The target is a DUF3806 domain-containing protein from Gammaproteobacteria.

Target sequence: MPIDIEMQKERFDSFRKERMPVLHDFSEKLGFKNAHEILINPAAFLEPISSWLSEQDISEDAKNWIIVRIGYFIGELFIEKHGGCWSVCEAPSSRFYGHYVIGGFSSFNNLNALLAPMEAAFELANQPKGRSLSAIVNEIEVGLSGL

Starting nanobody sequence: QVQLVESGGGLVQAGGSLRLSCAASGLTYSIGTMAWFRRAPGKEREFVAAIDRIDGDTYYADSVKGRFTISRDHAKNTVSLQMNSLRPEDTAVYYCAALNKFVDVDTPRASGYSYWGQGTRVTVSA

Folding the sequences together gives this model.
């Protein structure tokens, strides 16, 4: 479905404001004892969330819930590790035009590099059990480093 | 992990043909565009050809346009480079490369590619 960039721009402030309460709630629902730590040290949650996700039989009803939470998690993970911020991609030539992306990384040589966390989450949610969040995060890291 | 393995290199006379193949394995749903680069002795890697795995769009360096054809299989896990009308200046190690699907970096430059094969040697004799 084509992305309506004007709608994405209109919704961006809400999208950004909701990321923290949504992630905290996700952490609580998964039963993590220090649920608030996902906001501060998301790296510590990668393996537990990856293990949880690999076991899920994701129904159509649950798919959007998963995509949003995993997408926020991937985004915050890379921001914490590499800097940058969420934005709406406004470059018409980009394959992520109109998508919510992370860019402006301080850790990478390519200043124009973009990550599309919701696209990665979407792909994961459409894979059968055994899918690995940790594996996708590693491949994203390789992709951003420009090796 | 994504792994790329090239095959099909060898020695060929000028004017001849070779077909290179690149097989992707591992986390293949992370792969976007696949490409061929080459490195001649004493030179930097140069772009040869690319194919977008999703829409099938192809791109070629000017030096090979009309002579080389990049293609993909039905499953999109294998790409091929058909090299016709080969010249001595095509002599190089040919590398398969791929982009990560979830990042956007400069497609024509080698520095934007995340995954690389070990290379396959092509020698074109006069």
């Amino acid at each position: 479905m084509p992305i309506d960039i004007e709608m994405q721009k209109e919704r961006f402030d809400s999208f950004r404001k909701e990321r923290m309460p949504v992630l905290h709630d996700f952490s609580e629902k998964l039963g993590f004892k220090n649920a608030h730590e996902i906001l501060i040290n998301p790296a510590a949650f990668l393996e537990p969330i990856s293990s949880w996700l690999s076991e899920q039989d994701i129904s159509e009803d649950a798919k959007n819930w998963i995509i949003v939470r995993i997408g926020y998690f991937i985004g915050e993970l890379f921001i914490e590790k590499h800097g940058g911020c969420w934005s709406v991609c406004e470059a018409p030539s980009s394959r992520f035009y109109g998508h919510y992306v992370i860019g402006g990384f301080s850790s990478f040589n390519n200043l124009n590099a973009l990550l599309a966390p919701m696209e990665a989450a979407f792909e994961l949610a459409n894979q059968p059990k055994g899918r690995s969040l940790s594996a996708i995060v590693n491949e994203i890291e390789v992709g951003l480093s420009g090796l | 992990q994504v792994q790329l393995v090239e095959s099909g290199g060898g020695l060929v006379q000028a004017g001849g043909s070779l077909r290179l193949s690149c097989a992707a394995s591992g986390l293949t749903y992370s792969i976007g565009t696949m490409a061929w680069f080459r490195r001649a002795p004493g030179k930097e890697r140069e772009f040869v050809a690319a194919i977008d795995r999703i829409d099938g769009d192809t791109y070629y360096a000017d030096s090979v346009k009309g002579r080389f054809t990049i293609s993909r299989d039905h499953a999109k896990n294998t790409v091929s480079l058909q090299m016709n009308s080969l010249r001595p200046e095509d002599t190089a190690v040919y590398y398969c490369a791929a982009l990560n699907k979830f990042v956007d970096v400069d497609t024509p430059r080698a520095s934007g590619y995340s995954y690389w094969g070990q290379g396959t040697r092509v020698t074109v004799s006069a």

All structures and outcomes described here are model predictions, and none has been measured in the laboratory.

What does tyrosine in place of Ser114 do in the binder's CDR3 loop?

Result: Predicted binding is far weaker, so the starting design remains the baseline. Serine rests against target Val142, whereas the variant cannot be placed reliably. The large ring may not fit without displacing the binder.

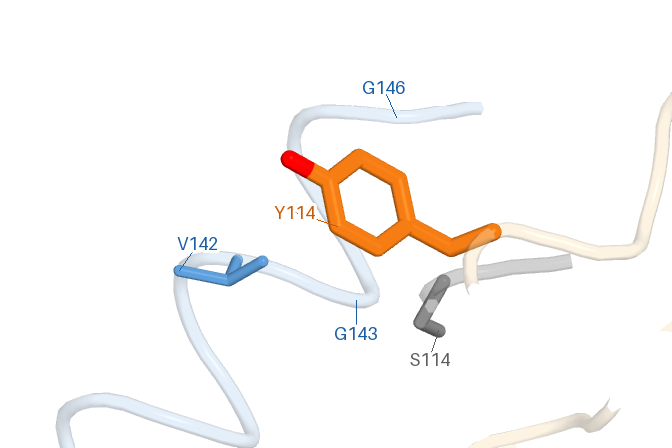
Tyrosine (orange) in place of Ser114 (gray), with target Val142, Gly143 and Gly146 in blue. Throughout, dashed lines are the polar contacts of just the one model drawn; the text counts only contacts that most of the models share.

How does arginine in place of Asn100, also in CDR3, compare?

Result: It scores far below the baseline. Asparagine hydrogen-bonds to the backbone of target Glu139, and with arginine no dependable complex emerges. A long, charged side chain probably suits this close approach poorly.

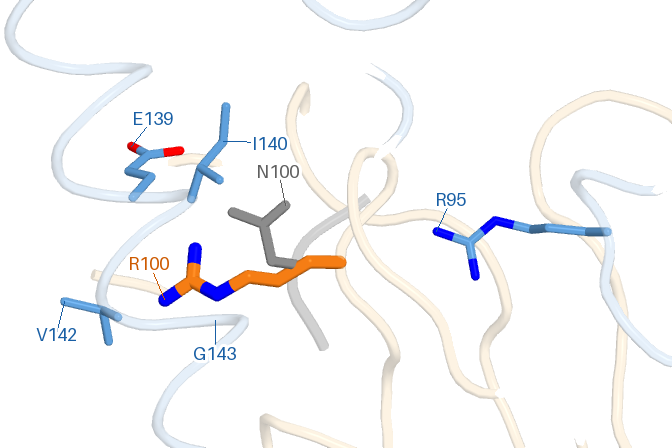
Arginine in place of Asn100, near target Arg95, Glu139 and Ile140.

What follows from proline in place of Asp104 in CDR3?

Result: Computed binding goes down. Aspartate hydrogen-bonds to target Ser94, lies against Phe96 and pairs backbone to backbone with Leu114. The variant's position is uncertain, plausibly because proline has neither a polar side chain nor a backbone NH.

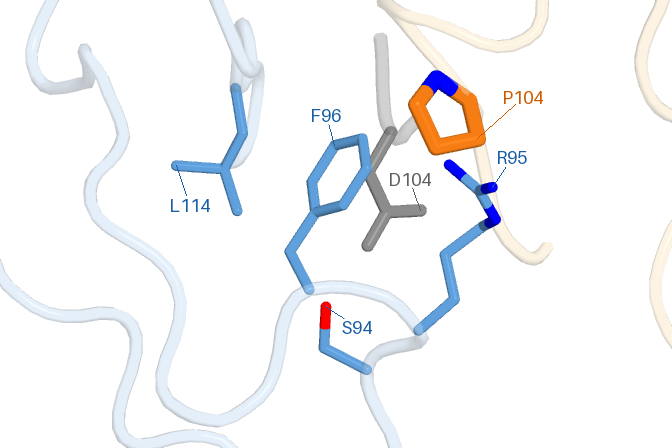
Proline in place of Asp104, beside target Ser94, Phe96 and Leu114.

In CDR1, what is the effect of arginine in place of Ser30?

Result: The mutation is predicted to be helpful and enters the baseline. Serine only grazes target Ile136 and Glu139, while arginine reaches Glu123 to form a salt bridge, a likely source of the gain. Elsewhere, binder Asp52 gains a salt bridge to target Arg95, although binder Leu27 and Tyr29 lose some packing.

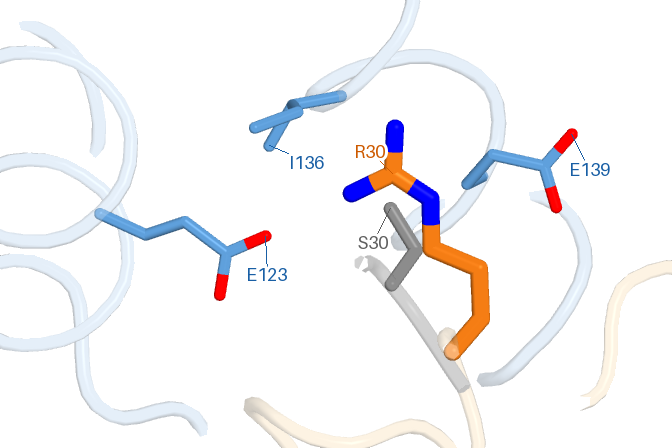
Arginine in place of Ser30, with target Glu123, Ile136 and Glu139.

With Arg30 present, how does isoleucine in place of Val103 in CDR3 fare?

Result: The variant is inferior by the score. Valine touches target Leu144, and isoleucine adds Ile140 and Gly143. However, binder residues 105 to 107 lose contacts with target Asn112 and Leu114, which may outweigh the added packing in this background.

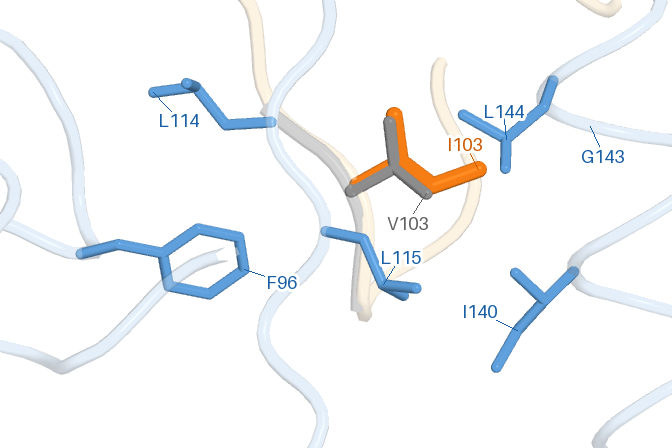
Isoleucine in place of Val103, facing target Ile140, Gly143 and Leu144.

What happens with lysine in place of Leu27 and tyrosine in place of Arg30 in CDR1, plus asparagine in place of Phe102 and valine in place of Gly112 in CDR3?

Result: Computed binding drops sharply, and no convincing bound arrangement remains. In the baseline, Leu27 and Gly112 hardly meet the target, but Arg30 supplies its salt bridge and Phe102 nestles among target Ala120, Ile136 and Ile140. Losing the ring is a plausible cause, though the mutations cannot be judged separately.

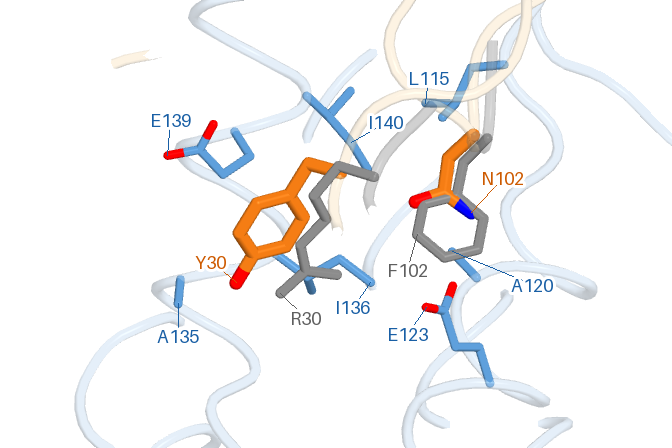
Asparagine in place of Phe102 and tyrosine in place of Arg30, with target Ala120, Glu123, Ile136 and Ile140.

How does CDR3 respond to phenylalanine in place of Val103, glutamate in place of Asp104, asparagine in place of Val105 and tyrosine in place of Ser114?

Result: This variant scores far below the baseline. The binder shifts, with Phe103 trading target Leu144 for Leu115, Ile140 and Gly143. Glu104 keeps aspartate's contacts, while Asn105 and Tyr114 hydrogen-bond to target Asn110 and Asn138, respectively. Binder Asp106 loses its backbone pairing with target Asn112, so the new contacts may come at the expense of the loop's alignment.

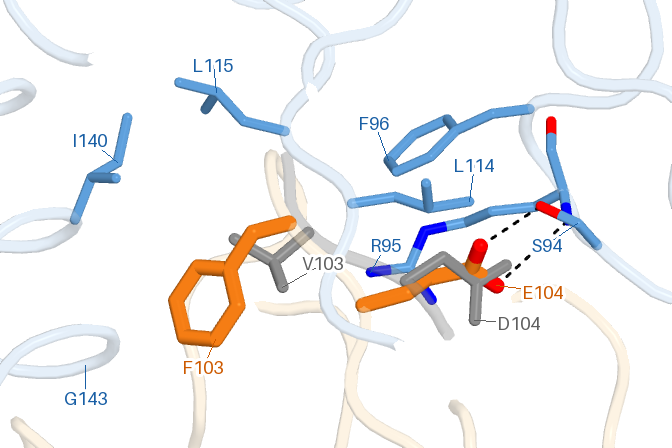
Glutamate in place of Asp104 and phenylalanine in place of Val103, with target Ser94, Arg95, Leu115 and Ile140.

What about leucine in place of Val105 in CDR3?

Result: Predicted binding is weaker. Leucine keeps valine's contact with target Asn112 and adds Ala113, but binder Thr107 loses its hydrogen bonds to Asn112. The longer side chain may nudge the neighboring loop out of position.

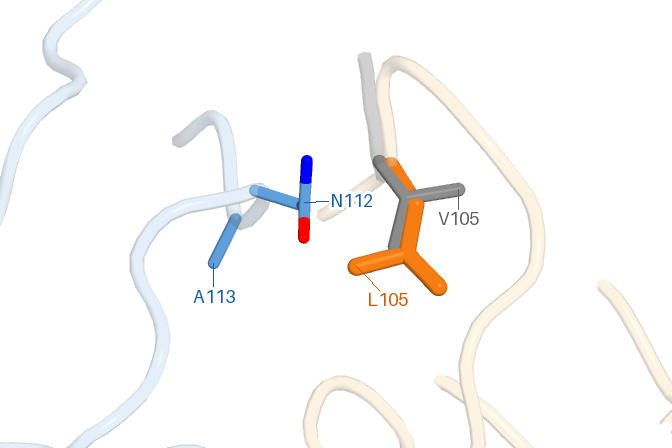
Leucine in place of Val105, beside target Asn112 and Ala113.

What does glycine in place of Phe102 do on its own?

Result: It is predicted to be very harmful. Phenylalanine fits against the target's helical residues Glu119, Ala120, Glu123, Ile136 and Ile140, while its backbone pairs with Ala116. With glycine, which removes the ring and loosens the chain, the binder has no reliable placement. This suggests that Phe102 is an anchor.

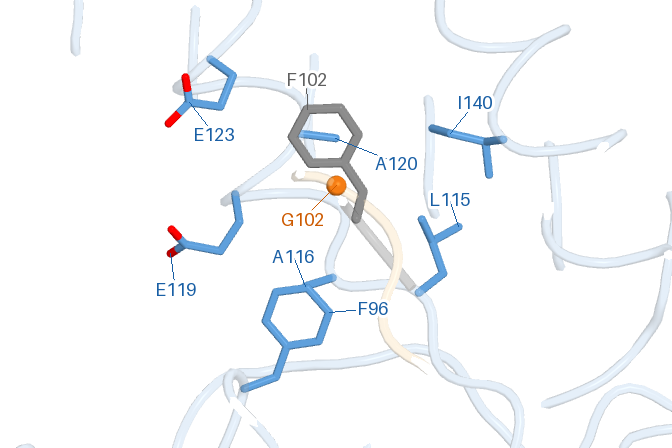
Glycine in place of Phe102, amid target Ala116, Ala120, Glu123 and Ile140.

What comes of combining tyrosine in place of both Val103 and Val105, threonine in place of Ser111 and histidine in place of Tyr113, all in CDR3?

Result: The combination is far inferior by the score, and its binding geometry is unresolved. In the baseline, the valines contact target Leu144 and Asn112, Ser111's backbone bonds to target Asn110, and Tyr113 skims the surface. The new tyrosines may crowd the interface, but no single mutation can be blamed.

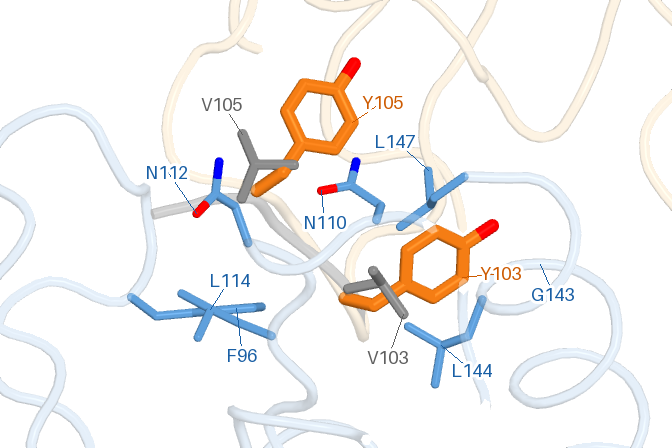
Tyrosine in place of both Val103 and Val105, near target Asn112, Leu144 and Leu147.

Does serine in place of Thr33 in CDR1 make a difference?

Result: Computed binding goes down. Either residue only brushes target Arg95, so the direct contacts do not explain the decline. Farther away, binder Asp106 loses its packing against target Leu114.

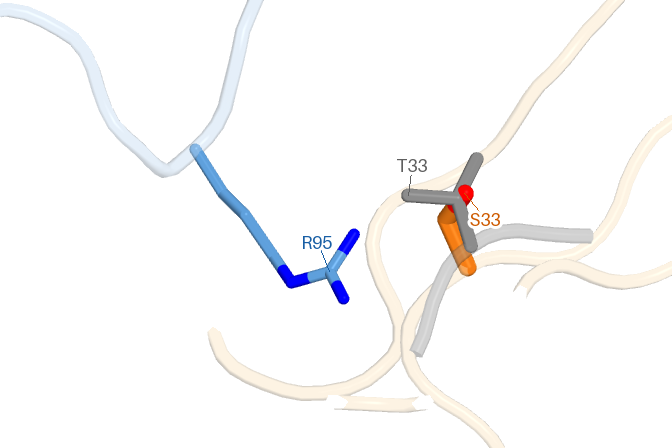
Serine in place of Thr33, near target Arg95.

How does aspartate in place of Gly112 affect CDR3?

Result: Predicted binding is much weaker, with no trustworthy placement. Glycine makes only glancing contact with target Asn110 and Asn112. There may be little room for a side chain here, or the loop may need glycine's backbone freedom.

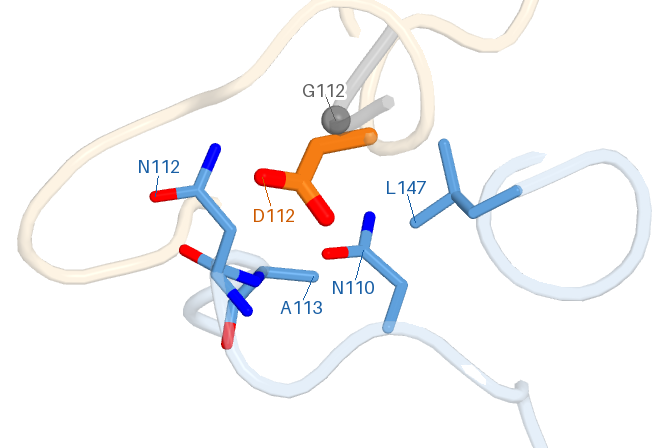
Aspartate in place of Gly112, overlaid on the baseline's pose, with target Asn110, Asn112, Ala113 and Leu147.

What is the joint effect of phenylalanine in place of Leu27 and serine in place of Arg30 in CDR1, with tyrosine in place of Leu99 and isoleucine in place of Val103 in CDR3?

Result: The variant scores far above the baseline and replaces it, carrying all four mutations forward. The salt bridges from binder Arg30 and Asp52 disappear, but CDR1 gathers around target Glu139. Phe27 lies against that residue, and Ser30 and the Thr28 backbone hydrogen-bond to it.

Ile103 extends valine's contact with target Leu144 to Ile140, Gly143 and Leu147. Tyr99 just reaches target Arg95, where leucine had no lasting contact. Since Ser30 and Ile103 each scored below their alternatives earlier, context seems to matter, and the credit belongs to the set.

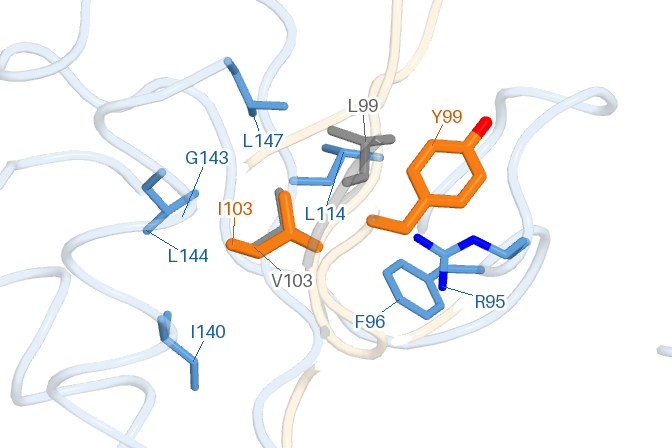
Isoleucine in place of Val103 and tyrosine in place of Leu99, with target Arg95, Ile140, Leu144 and Leu147.

On this baseline, how do proline in place of Asn100, tyrosine in place of Asp106, serine in place of Thr107 and glutamate in place of Ala110 fare together in CDR3?

Result: Computed binding falls steeply. Pro100 retains the backbone bond to target Arg95. Tyr106 adds contact with target Ala91 but loses the backbone pairing with Asn112, and positions 107 and 110 also lose touch with that residue. A looser hold on target Asn112 may explain the group's effect.

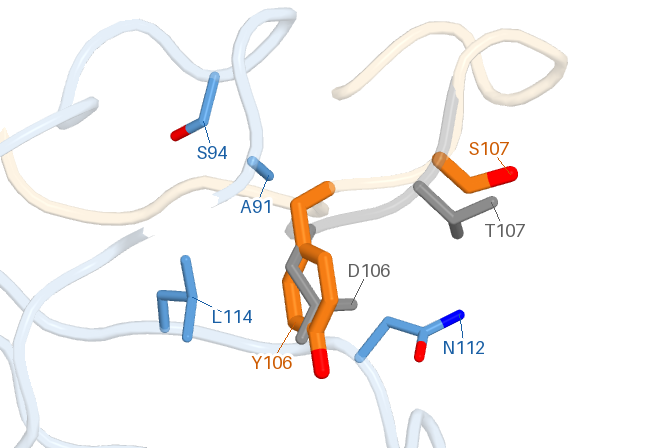
Tyrosine in place of Asp106 and serine in place of Thr107, with target Ala91, Asn112 and Leu114.

What does leucine in place of Val105 do now that Ile103 is nearby?

Result: It is predicted to be very harmful. Valine's packing against target Asn112 and Leu147 gives way to a backbone hydrogen bond to Asn110. Binder Ile103 loses target Leu147, and binder Thr107 again loses contact with Asn112. In both backgrounds, leucine appears to unsettle its neighbors.

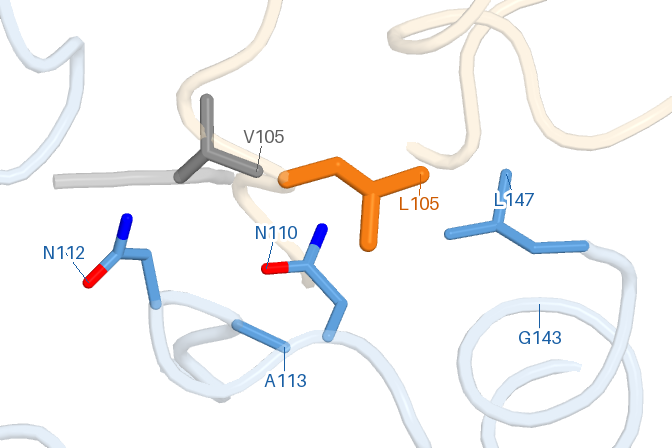
Leucine in place of Val105, with target Asn110, Asn112 and Leu147.

How does lysine in place of Tyr29 in CDR1 compare?

Result: It scores below the baseline. Tyrosine spreads across target Glu123, Leu124, Gln127, Ala135, Ile136 and Glu139 and hydrogen-bonds to the Ser132 backbone. Lysine merely grazes Glu123 and Gln127, and binder Thr28 and Ser30 lose their backbone bonds to target Glu139. A flexible positive charge seems a poor substitute for the broad ring.

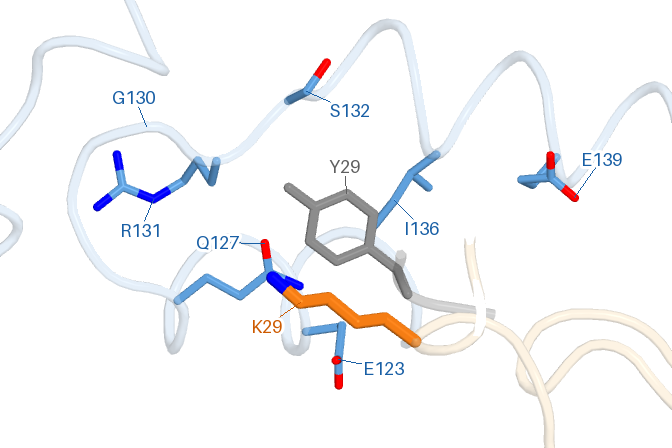
Lysine in place of Tyr29, with target Glu123, Gln127, Ser132 and Ile136.

The best design overall has phenylalanine in place of Leu27, tyrosine in place of Leu99 and isoleucine in place of Val103, with position 30 back at serine. Its predicted binding is far stronger than the starting design's, and its interface is modelled with confidence.

Final sequence: QVQLVESGGGLVQAGGSLRLSCAASGFTYSIGTMAWFRRAPGKEREFVAAIDRIDGDTYYADSVKGRFTISRDHAKNTVSLQMNSLRPEDTAVYYCAAYNKFIDVDTPRASGYSYWGQGTRVTVSA

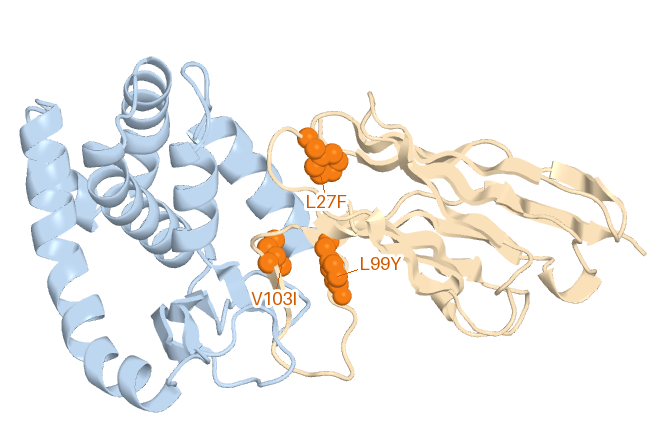
The final complex, with the target pale blue, the binder pale orange and side chains that differ from the start as orange spheres.

For this target, the predictions favor a binder that covers the helices with aromatic rings at Tyr29 and Phe102 and a branched aliphatic residue at 103. Isoleucine is preferred there in the company of Phe27, Ser30 and Tyr99, with CDR1 hydrogen-bonding to target Glu139. They also favor binder Asp104 and Asp106 pairing with the backbone of target Leu114 and Asn112, a compact Val105 between them, and binder Lys101 forming a salt bridge with target Glu123.

They disfavor removing either ring, enlarging binder Asn100, Val105, Gly112 or Ser114, trimming Thr33, or putting proline at 104. Extra contacts from a larger side chain tend not to help the score when they disturb CDR3's hold on target Asn112.